Substitutions in a nanobody against a Lysinibacillus DUF3908 protein

The target is a DUF3908 domain-containing protein from Lysinibacillus, possibly a single domain of it: MEYSNFKQSVYDGVLDNRGTLNRIIKYVDELLKEDIIAFYAKNLLNQNQTELFYFSSKGIYRVLVNGDSFICHFNNSEIVTKQIQIPQYSNEEHYLKVTFANGESIELNNVEDSNEDWQNEYSRFLKELYLVI

The starting nanobody, numbered sequentially like the target: QVQLVESGGGLVQAGGSLRLSCAASGSIRSDDPMGWYRQAPGKQRELVAAIYFPGVKKYADSVKGRFTLSRDNAKNTVYLQMNSLKPEDTAVYYCNVFSGEDYWGQGTQVTVSS

Modelled complex:
Amino acid sequence: MEYSNFKQSVYDGVLDNRGTLNRIIKYVDELLKEDIIAFYAKNLLNQNQTELFYFSSKGIYRVLVNGDSFICHFNNSEIVTKQIQIPQYSNEEHYLKVTFANGESIELNNVEDSNEDWQNEYSRFLKELYLVI
Amino acid sequence: QVQLVESGGGLVQAGGSLRLSCAASGSIRSDDPMGWYRQAPGKQRELVAAIYFPGVKKYADSVKGRFTLSRDNAKNTVYLQMNSLKPEDTAVYYCNVFSGEDYWGQGTQVTVSS
């Protein structure tokens, strides 16, 4: 999933909470500049549940939307395991779990993280993410 | 680099229908925004319809309920079904894709006669 496509959706006003999302883009772009290996977004159509994942060479930034504010969490611990569950059909539940040396984990799910129209696309995004992280 | 091939424009009577097609090739992803803009003589280019990440469709108010945008992700192709056409829909219709930057087709003329 391309970060530039997310930015375009924010700039063109097709997502809720545009003001906060635009402030997040400005903050993260100054912080990471070109150091974004991968980007993943969940709950983009669910106001106040939107969560953005920035995979950088220095670690993972997890940005949680909280009304007109946001919380940025940085994890620089090493990835020790990654696991993907791939069911028979692309619109069924795919699970990506990433576990870090500090005991934290990230769990991503194409069905829960997307709208119904994009469950197939999100399954591809999870498979792509699994390969690059 | 992205190449766009548009088809389906032409002359039609008011109340008629046309279907525009745009196939994208090159360095393009299924999550790249795609859509249609139009430009009438003496007017600025305006959005007609587009599909944005994460699958959100946007239509100009003047075409809502008459035009339907669809995408075949396997072919990186968008279709614009234009029903109940009016003379004011007369314009050059441009396919657009955003893949890091905007790419444009050459345009296809749509002419709606009264």

Both the structures and the changes in binding described here are computed by a model rather than measured.

The first mutant combines S30T in CDR1 with G55S in CDR2, and computed binding falls sharply. In the parent, S30 hydrogen-bonds to target R124 and G55 grazes target W118. Both substitutions add bulk, and serine also restricts the backbone more than glycine does. The mutant cannot be placed reliably on the target, and either change could be responsible.

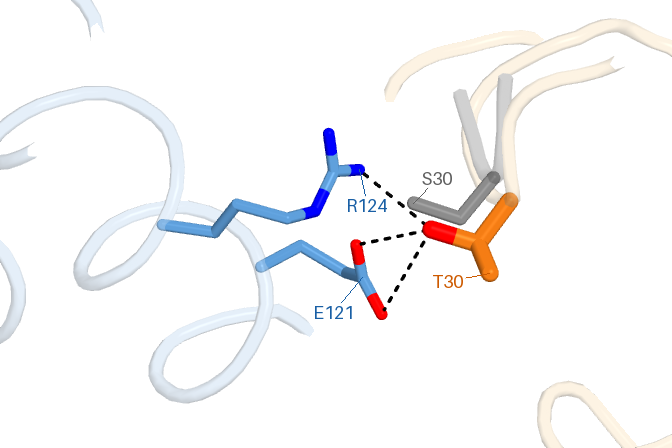
S30T beside target E121 and R124, with the old side chain in gray, the new one in orange and target residues in blue. Throughout, dashed lines are the polar contacts of just the one model drawn; a bond that most other predictions lack is treated as absent in the text.

D32S with P54S is expected to be a much weaker binder than the starting design. The parent's D32 hydrogen-bonds to target N5, while P54 rests against target L44 and bonds through its backbone to target N115. No dependable pose emerges, so a lost polar contact and a more flexible CDR2 are only possible causes.

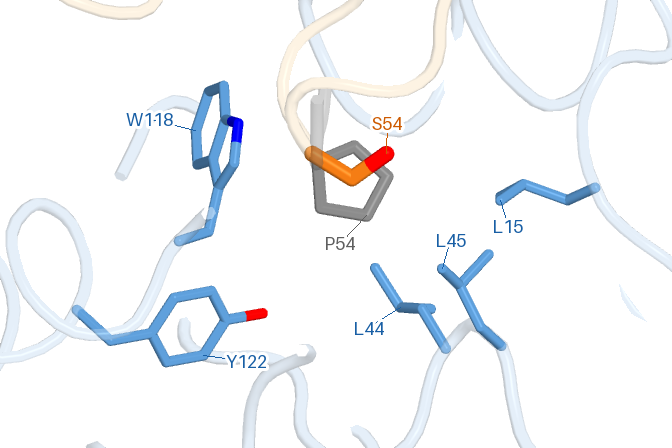
P54S, laid onto the parent's pose, among target L15, L44, L45, W118 and Y122.

Y52W alone sends computed binding far down. The parent's tyrosine lies against target D12 and V14 and hydrogen-bonds to D12. Tryptophan is larger and has no hydroxyl, and this parent may not accommodate it, though the modelled complex is too uncertain to show why.

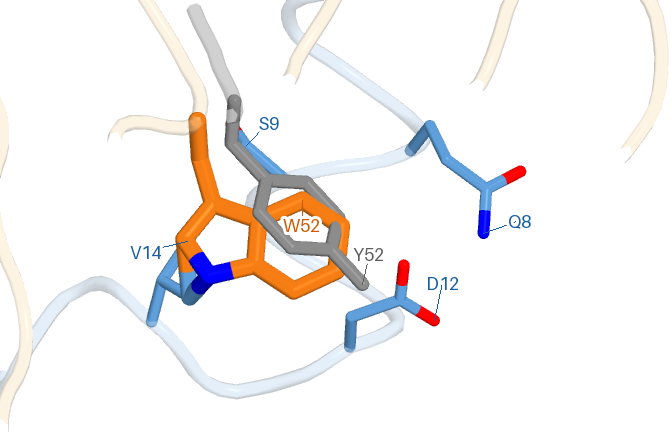
Y52W near target Q8, S9, D12 and V14.

Pairing S30D with D31R causes a large drop in computed binding. In the parent, S30 bonds to target R124, while D31 hydrogen-bonds to target N5 and the E2 backbone and sits against target W118 and F125. A long, positive arginine seems a poor replacement in so enclosed a site, but there is no trustworthy pose and the effect of S30D cannot be separated out.

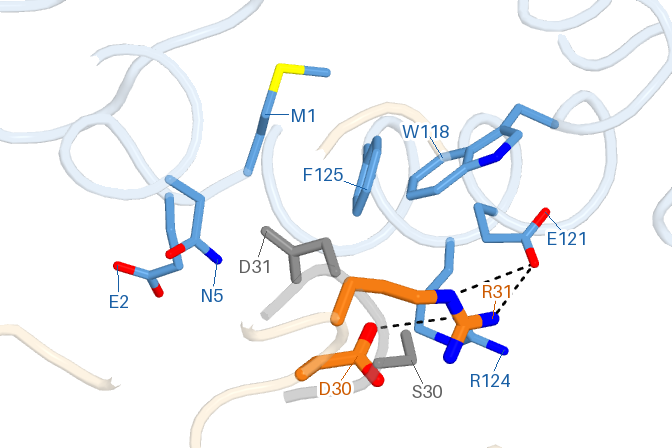
D31R and S30D with target E2, N5, W118, R124 and F125.

With P33I in CDR1, computed binding goes up, and this mutant becomes the parent. Proline contacts target N5, whereas isoleucine lies against Q8, about a turn further along the same target helix. The longer, branched side chain probably covers the helix surface better. The gain comes even though binder D31 loses contact with target W118 and binder F53 with target N5.

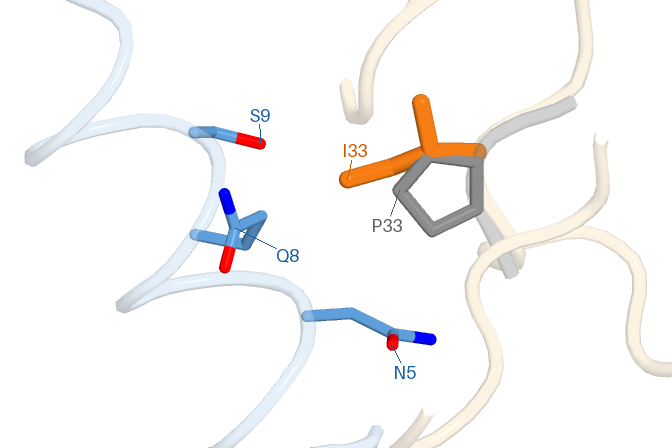
P33I alongside target N5, Q8 and S9.

On the new parent, D31N with Y52H lowers computed binding. N31 keeps the aspartate's hydrogen bonds to target E2 and N5, but leans on target M1, E2 and N5 instead of F125. H52 covers the same target residues as tyrosine, S9, D12 and V14, while its hydrogen bond moves from D12 to S9. Either shift might explain the decline, which occurs despite new contacts from binder S30 to target F125 and from the P54 backbone to target N115.

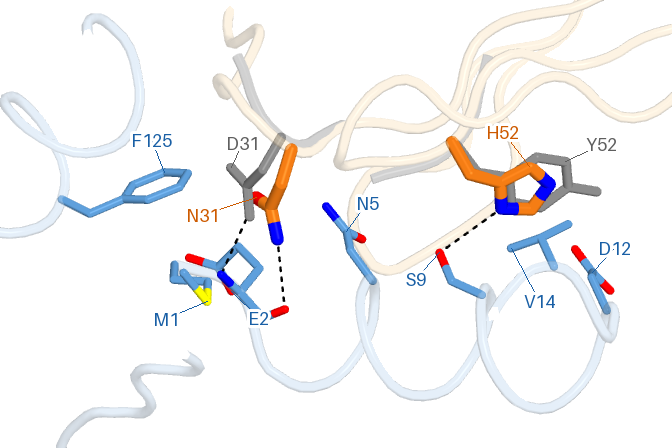
D31N and Y52H with target M1, E2, N5, S9, D12, V14 and F125.

The mutant carrying G55A and F98M is expected to bind far more weakly. The parent's G55 only brushes target W118, and F98 in CDR3 lies across target N5 and Q8. Alanine may strain the CDR2 turn, or methionine may lack the flat surface that suits this helix. Without a credible pose, both ideas remain open.

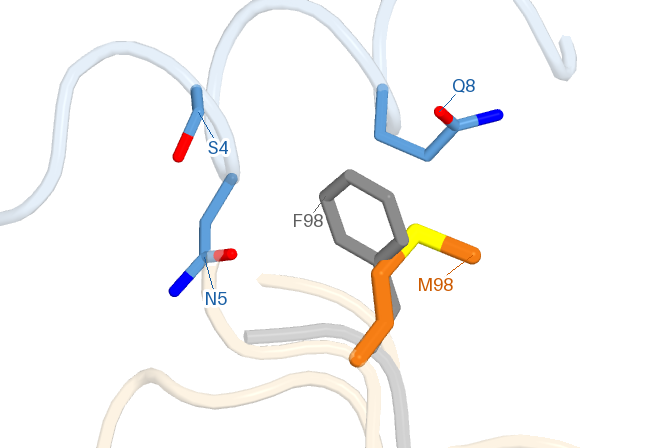
F98M next to target S4, N5 and Q8.

S30M together with V56L raises computed binding, and both are carried forward. Methionine gives up serine's hydrogen bond to target R124 and instead lies along target E121 and R124, whose side chains have nonpolar stems. Leucine keeps valine's contacts with target V14 and L45 and also reaches L15, plausibly filling this hydrophobic patch more fully. The gain belongs to the pair, since neither is tested alone.

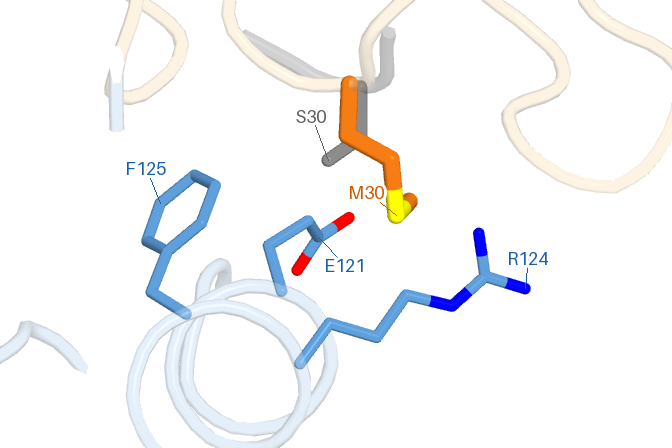
S30M with target E121, R124 and F125.

Computed binding drops steeply for K58Q with S99D. The parent's K58 hydrogen-bonds to the backbone of target D12 and rests on V14, while S99 scarcely meets target N5. Together the substitutions make the binder more negative, which may be unfavorable near an acidic residue such as target D12. The mutant's placement is too uncertain to check this.

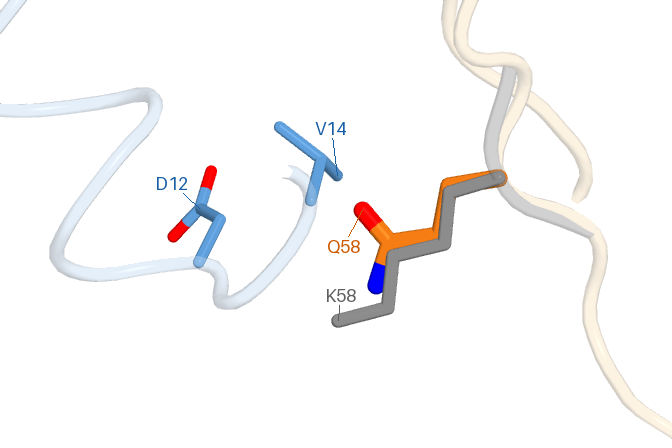
K58Q, laid onto the parent's pose, by target D12 and V14.

S99P is expected to give a weaker binder. Proline makes fuller contact with target N5 than serine does, but binder F98 loses its contact with N5, and the backbone of binder G100 loses its hydrogen bond to it. The rigid ring probably reshapes CDR3 at its neighbors' expense.

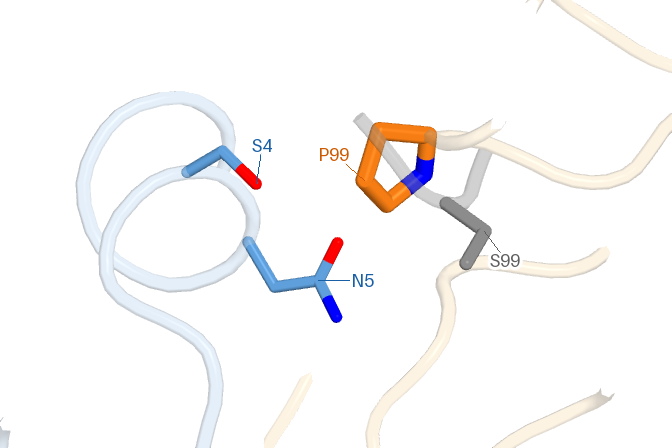
P99 replacing S99 (S99P) beside target S4 and N5.

Y52V brings a large fall in computed binding and leaves no reliable pose. The parent's tyrosine spans target S9, D12 and V14 and hydrogen-bonds to D12. Valine is presumably too short to cover the surface that an aromatic ring reaches.

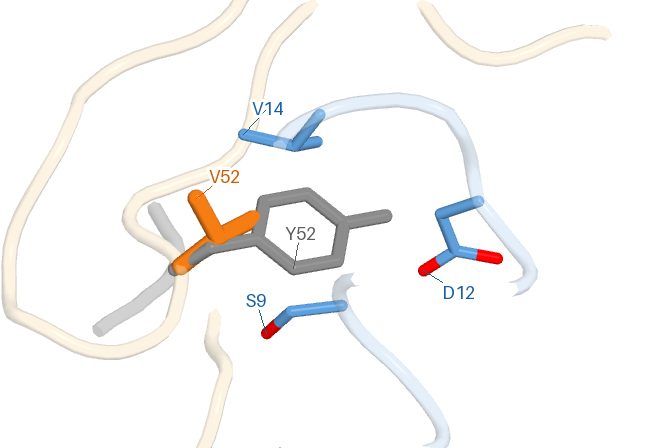
Y52V with target S9, D12 and V14.

With F98H, computed binding goes down. Phenylalanine contacts both N5 and Q8 of the target, but histidine retains only Q8, and the bond from the binder's G100 backbone to N5 disappears. A smaller, more polar ring seems less able to hold CDR3 against the helix.

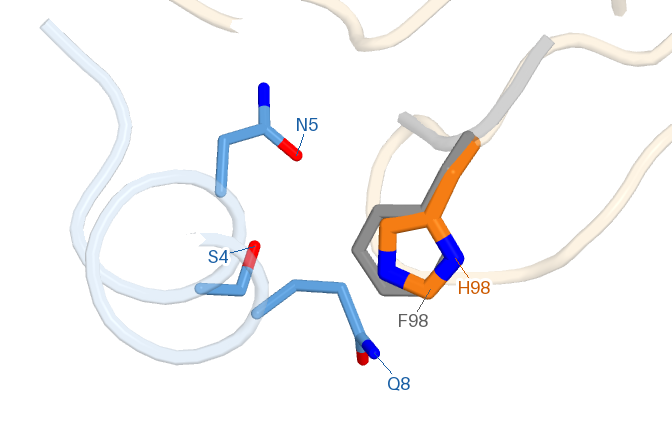
F98H near target S4, N5 and Q8.

Trimming isoleucine by one carbon, I33V, also reduces computed binding. Valine only skims target Q8, where isoleucine sits snugly, and binder F98 and G100 lose their contacts with target N5. New hydrogen bonds from binder D31 to target N5 and the F53 backbone to target S9 do not compensate, nor does a contact between Y52 and target Q8. This suggests that isoleucine's reach matters.

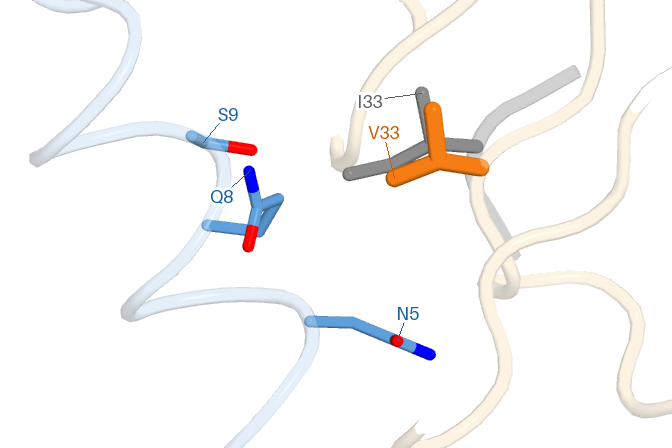
I33V beside target N5, Q8 and S9.

F98N is expected to be a much weaker binder. Asparagine hardly reaches target N5 and Q8, both covered by phenylalanine, and binder G100 again loses its bond to N5, although the F53 backbone gains one to target S9. The order of phenylalanine, histidine and asparagine implies that a broad nonpolar ring serves better here than hydrogen-bonding groups, even against polar target residues.

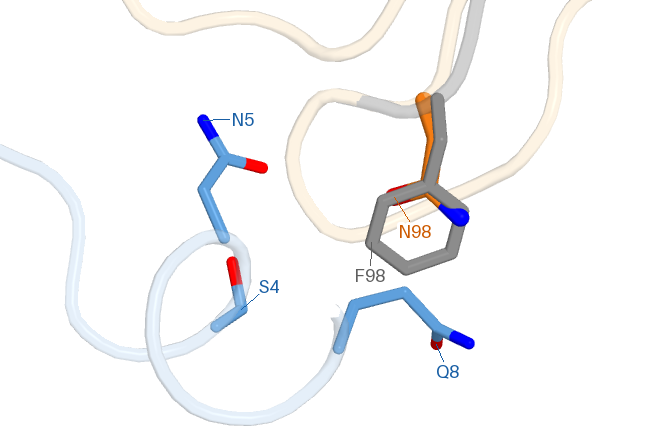
F98N with target S4, N5 and Q8.

L56D cuts computed binding severely, and the complex cannot be modelled with confidence. The parent's leucine sits among target V14, L15 and L45. Aspartate there would probably have to shed water with no side chain to satisfy its charge.

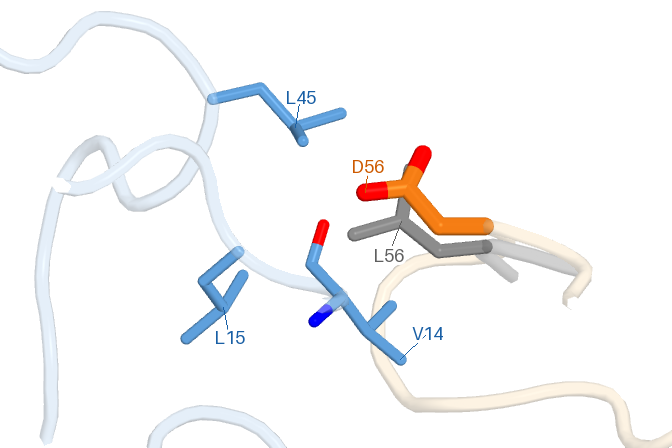
L56D among target V14, L15 and L45.

M30S with L56P leaves computed binding about level, so the parent is kept. Serine retains methionine's contact with target E121 but not R124, and proline retains leucine's with target V14 and L45 but not L15. The backbone of binder P54 gains a hydrogen bond to target N115, which may offset these losses. Methionine thus appears dispensable in this combination, and position 56 seems to accept different nonpolar shapes.

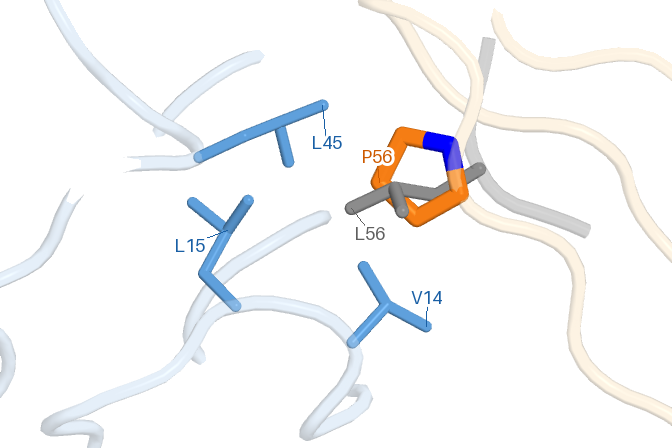
L56P among target V14, L15 and L45.

Y52L with G100L takes computed binding far down, with no convincing pose. Leucine at 52 removes the ring that covers target S9, D12 and V14, along with the hydrogen bond to D12. Leucine at 100 adds bulk where the glycine backbone bonds to target N5. Either could disrupt the interface.

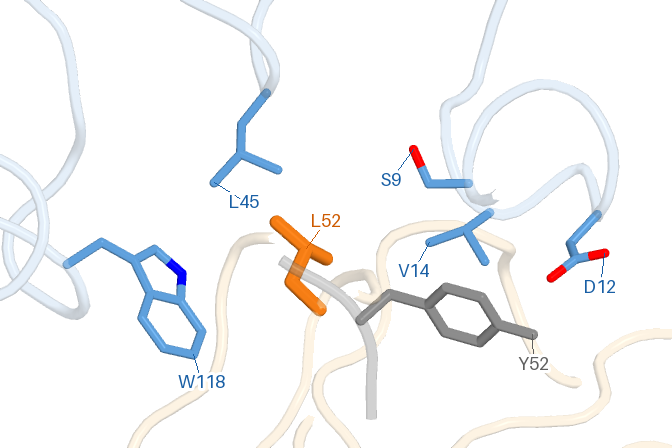
Y52L with target S9, D12, V14, L45 and W118.

Y52W, now made on the parent carrying M30, I33 and L56, raises computed binding greatly and is kept. Tyrosine contacts target S9, D12 and V14 and bonds to D12, whereas tryptophan keeps S9 and settles among target M1, F6, L15 and L44. Burying the large ring in this hydrophobic pocket probably outweighs the lost hydrogen bond. CDR1 shifts too: binder R29 trades its salt bridge with target E2 for one with E121, coming close to the like charge of R124, and binder M30 leaves target R124 for W118. The same substitution is strongly unfavorable in the starting design, so its benefit depends on one or more of the intervening changes, though the contacts do not reveal which.

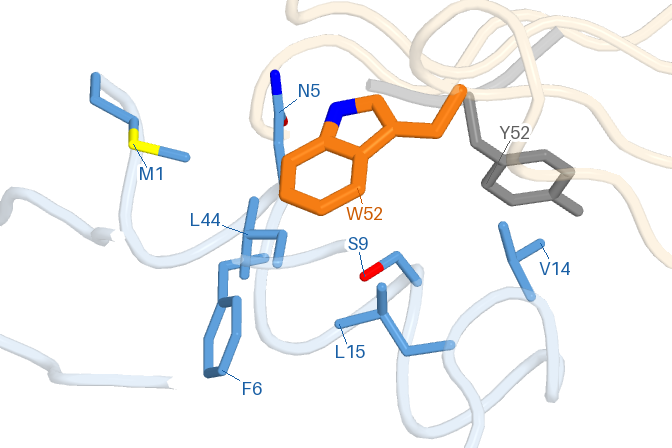
Y52W with target M1, F6, S9, L15 and L44.

This last mutant is the best design overall. It carries S30M, P33I, Y52W and V56L, has a confidently predicted interface, and is expected to be a much stronger binder than the start.

Its sequence is: QVQLVESGGGLVQAGGSLRLSCAASGSIRMDDIMGWYRQAPGKQRELVAAIWFPGLKKYADSVKGRFTLSRDNAKNTVYLQMNSLKPEDTAVYYCNVFSGEDYWGQGTQVTVSS

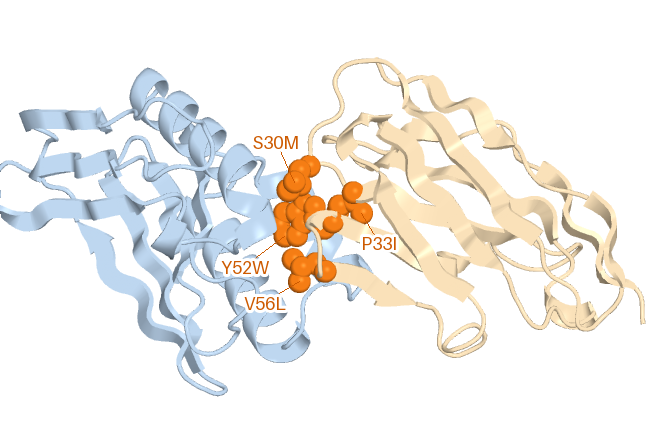
The whole final complex, with the target in pale blue, the binder in pale orange and side chains that differ from the start as orange spheres.

Against this target, the predictions favor a hydrophobic CDR2 at the center of the interface. Binder W52 occupies the pocket formed by target M1, F6, L15 and L44, provided the surrounding loops suit it, so it is best kept together with M30, I33 and L56. Beside it, F53, which is never substituted, lies against target M1, L44, W118, Y122 and F125. Position 56 wants a nonpolar side chain, such as leucine against target L15, L45 and W118.

Along the target helix bearing N5 and Q8, the predictions favor isoleucine at binder position 33 and phenylalanine at 98, with D31, D32 and G100 supplying hydrogen bonds to target N5. At the edge, binder R29 pairs with target E121 and E128, and position 30 accepts methionine or serine in the combinations tried.

The substitutions to avoid for computed binding are valine at 33 or 52, aspartate at 56, smaller polar residues at 98 and proline at 99. Binder D31, D32, P54, G55, K58 and G100 are also best retained, with less certainty, because each is changed only as part of an unfavorable pair.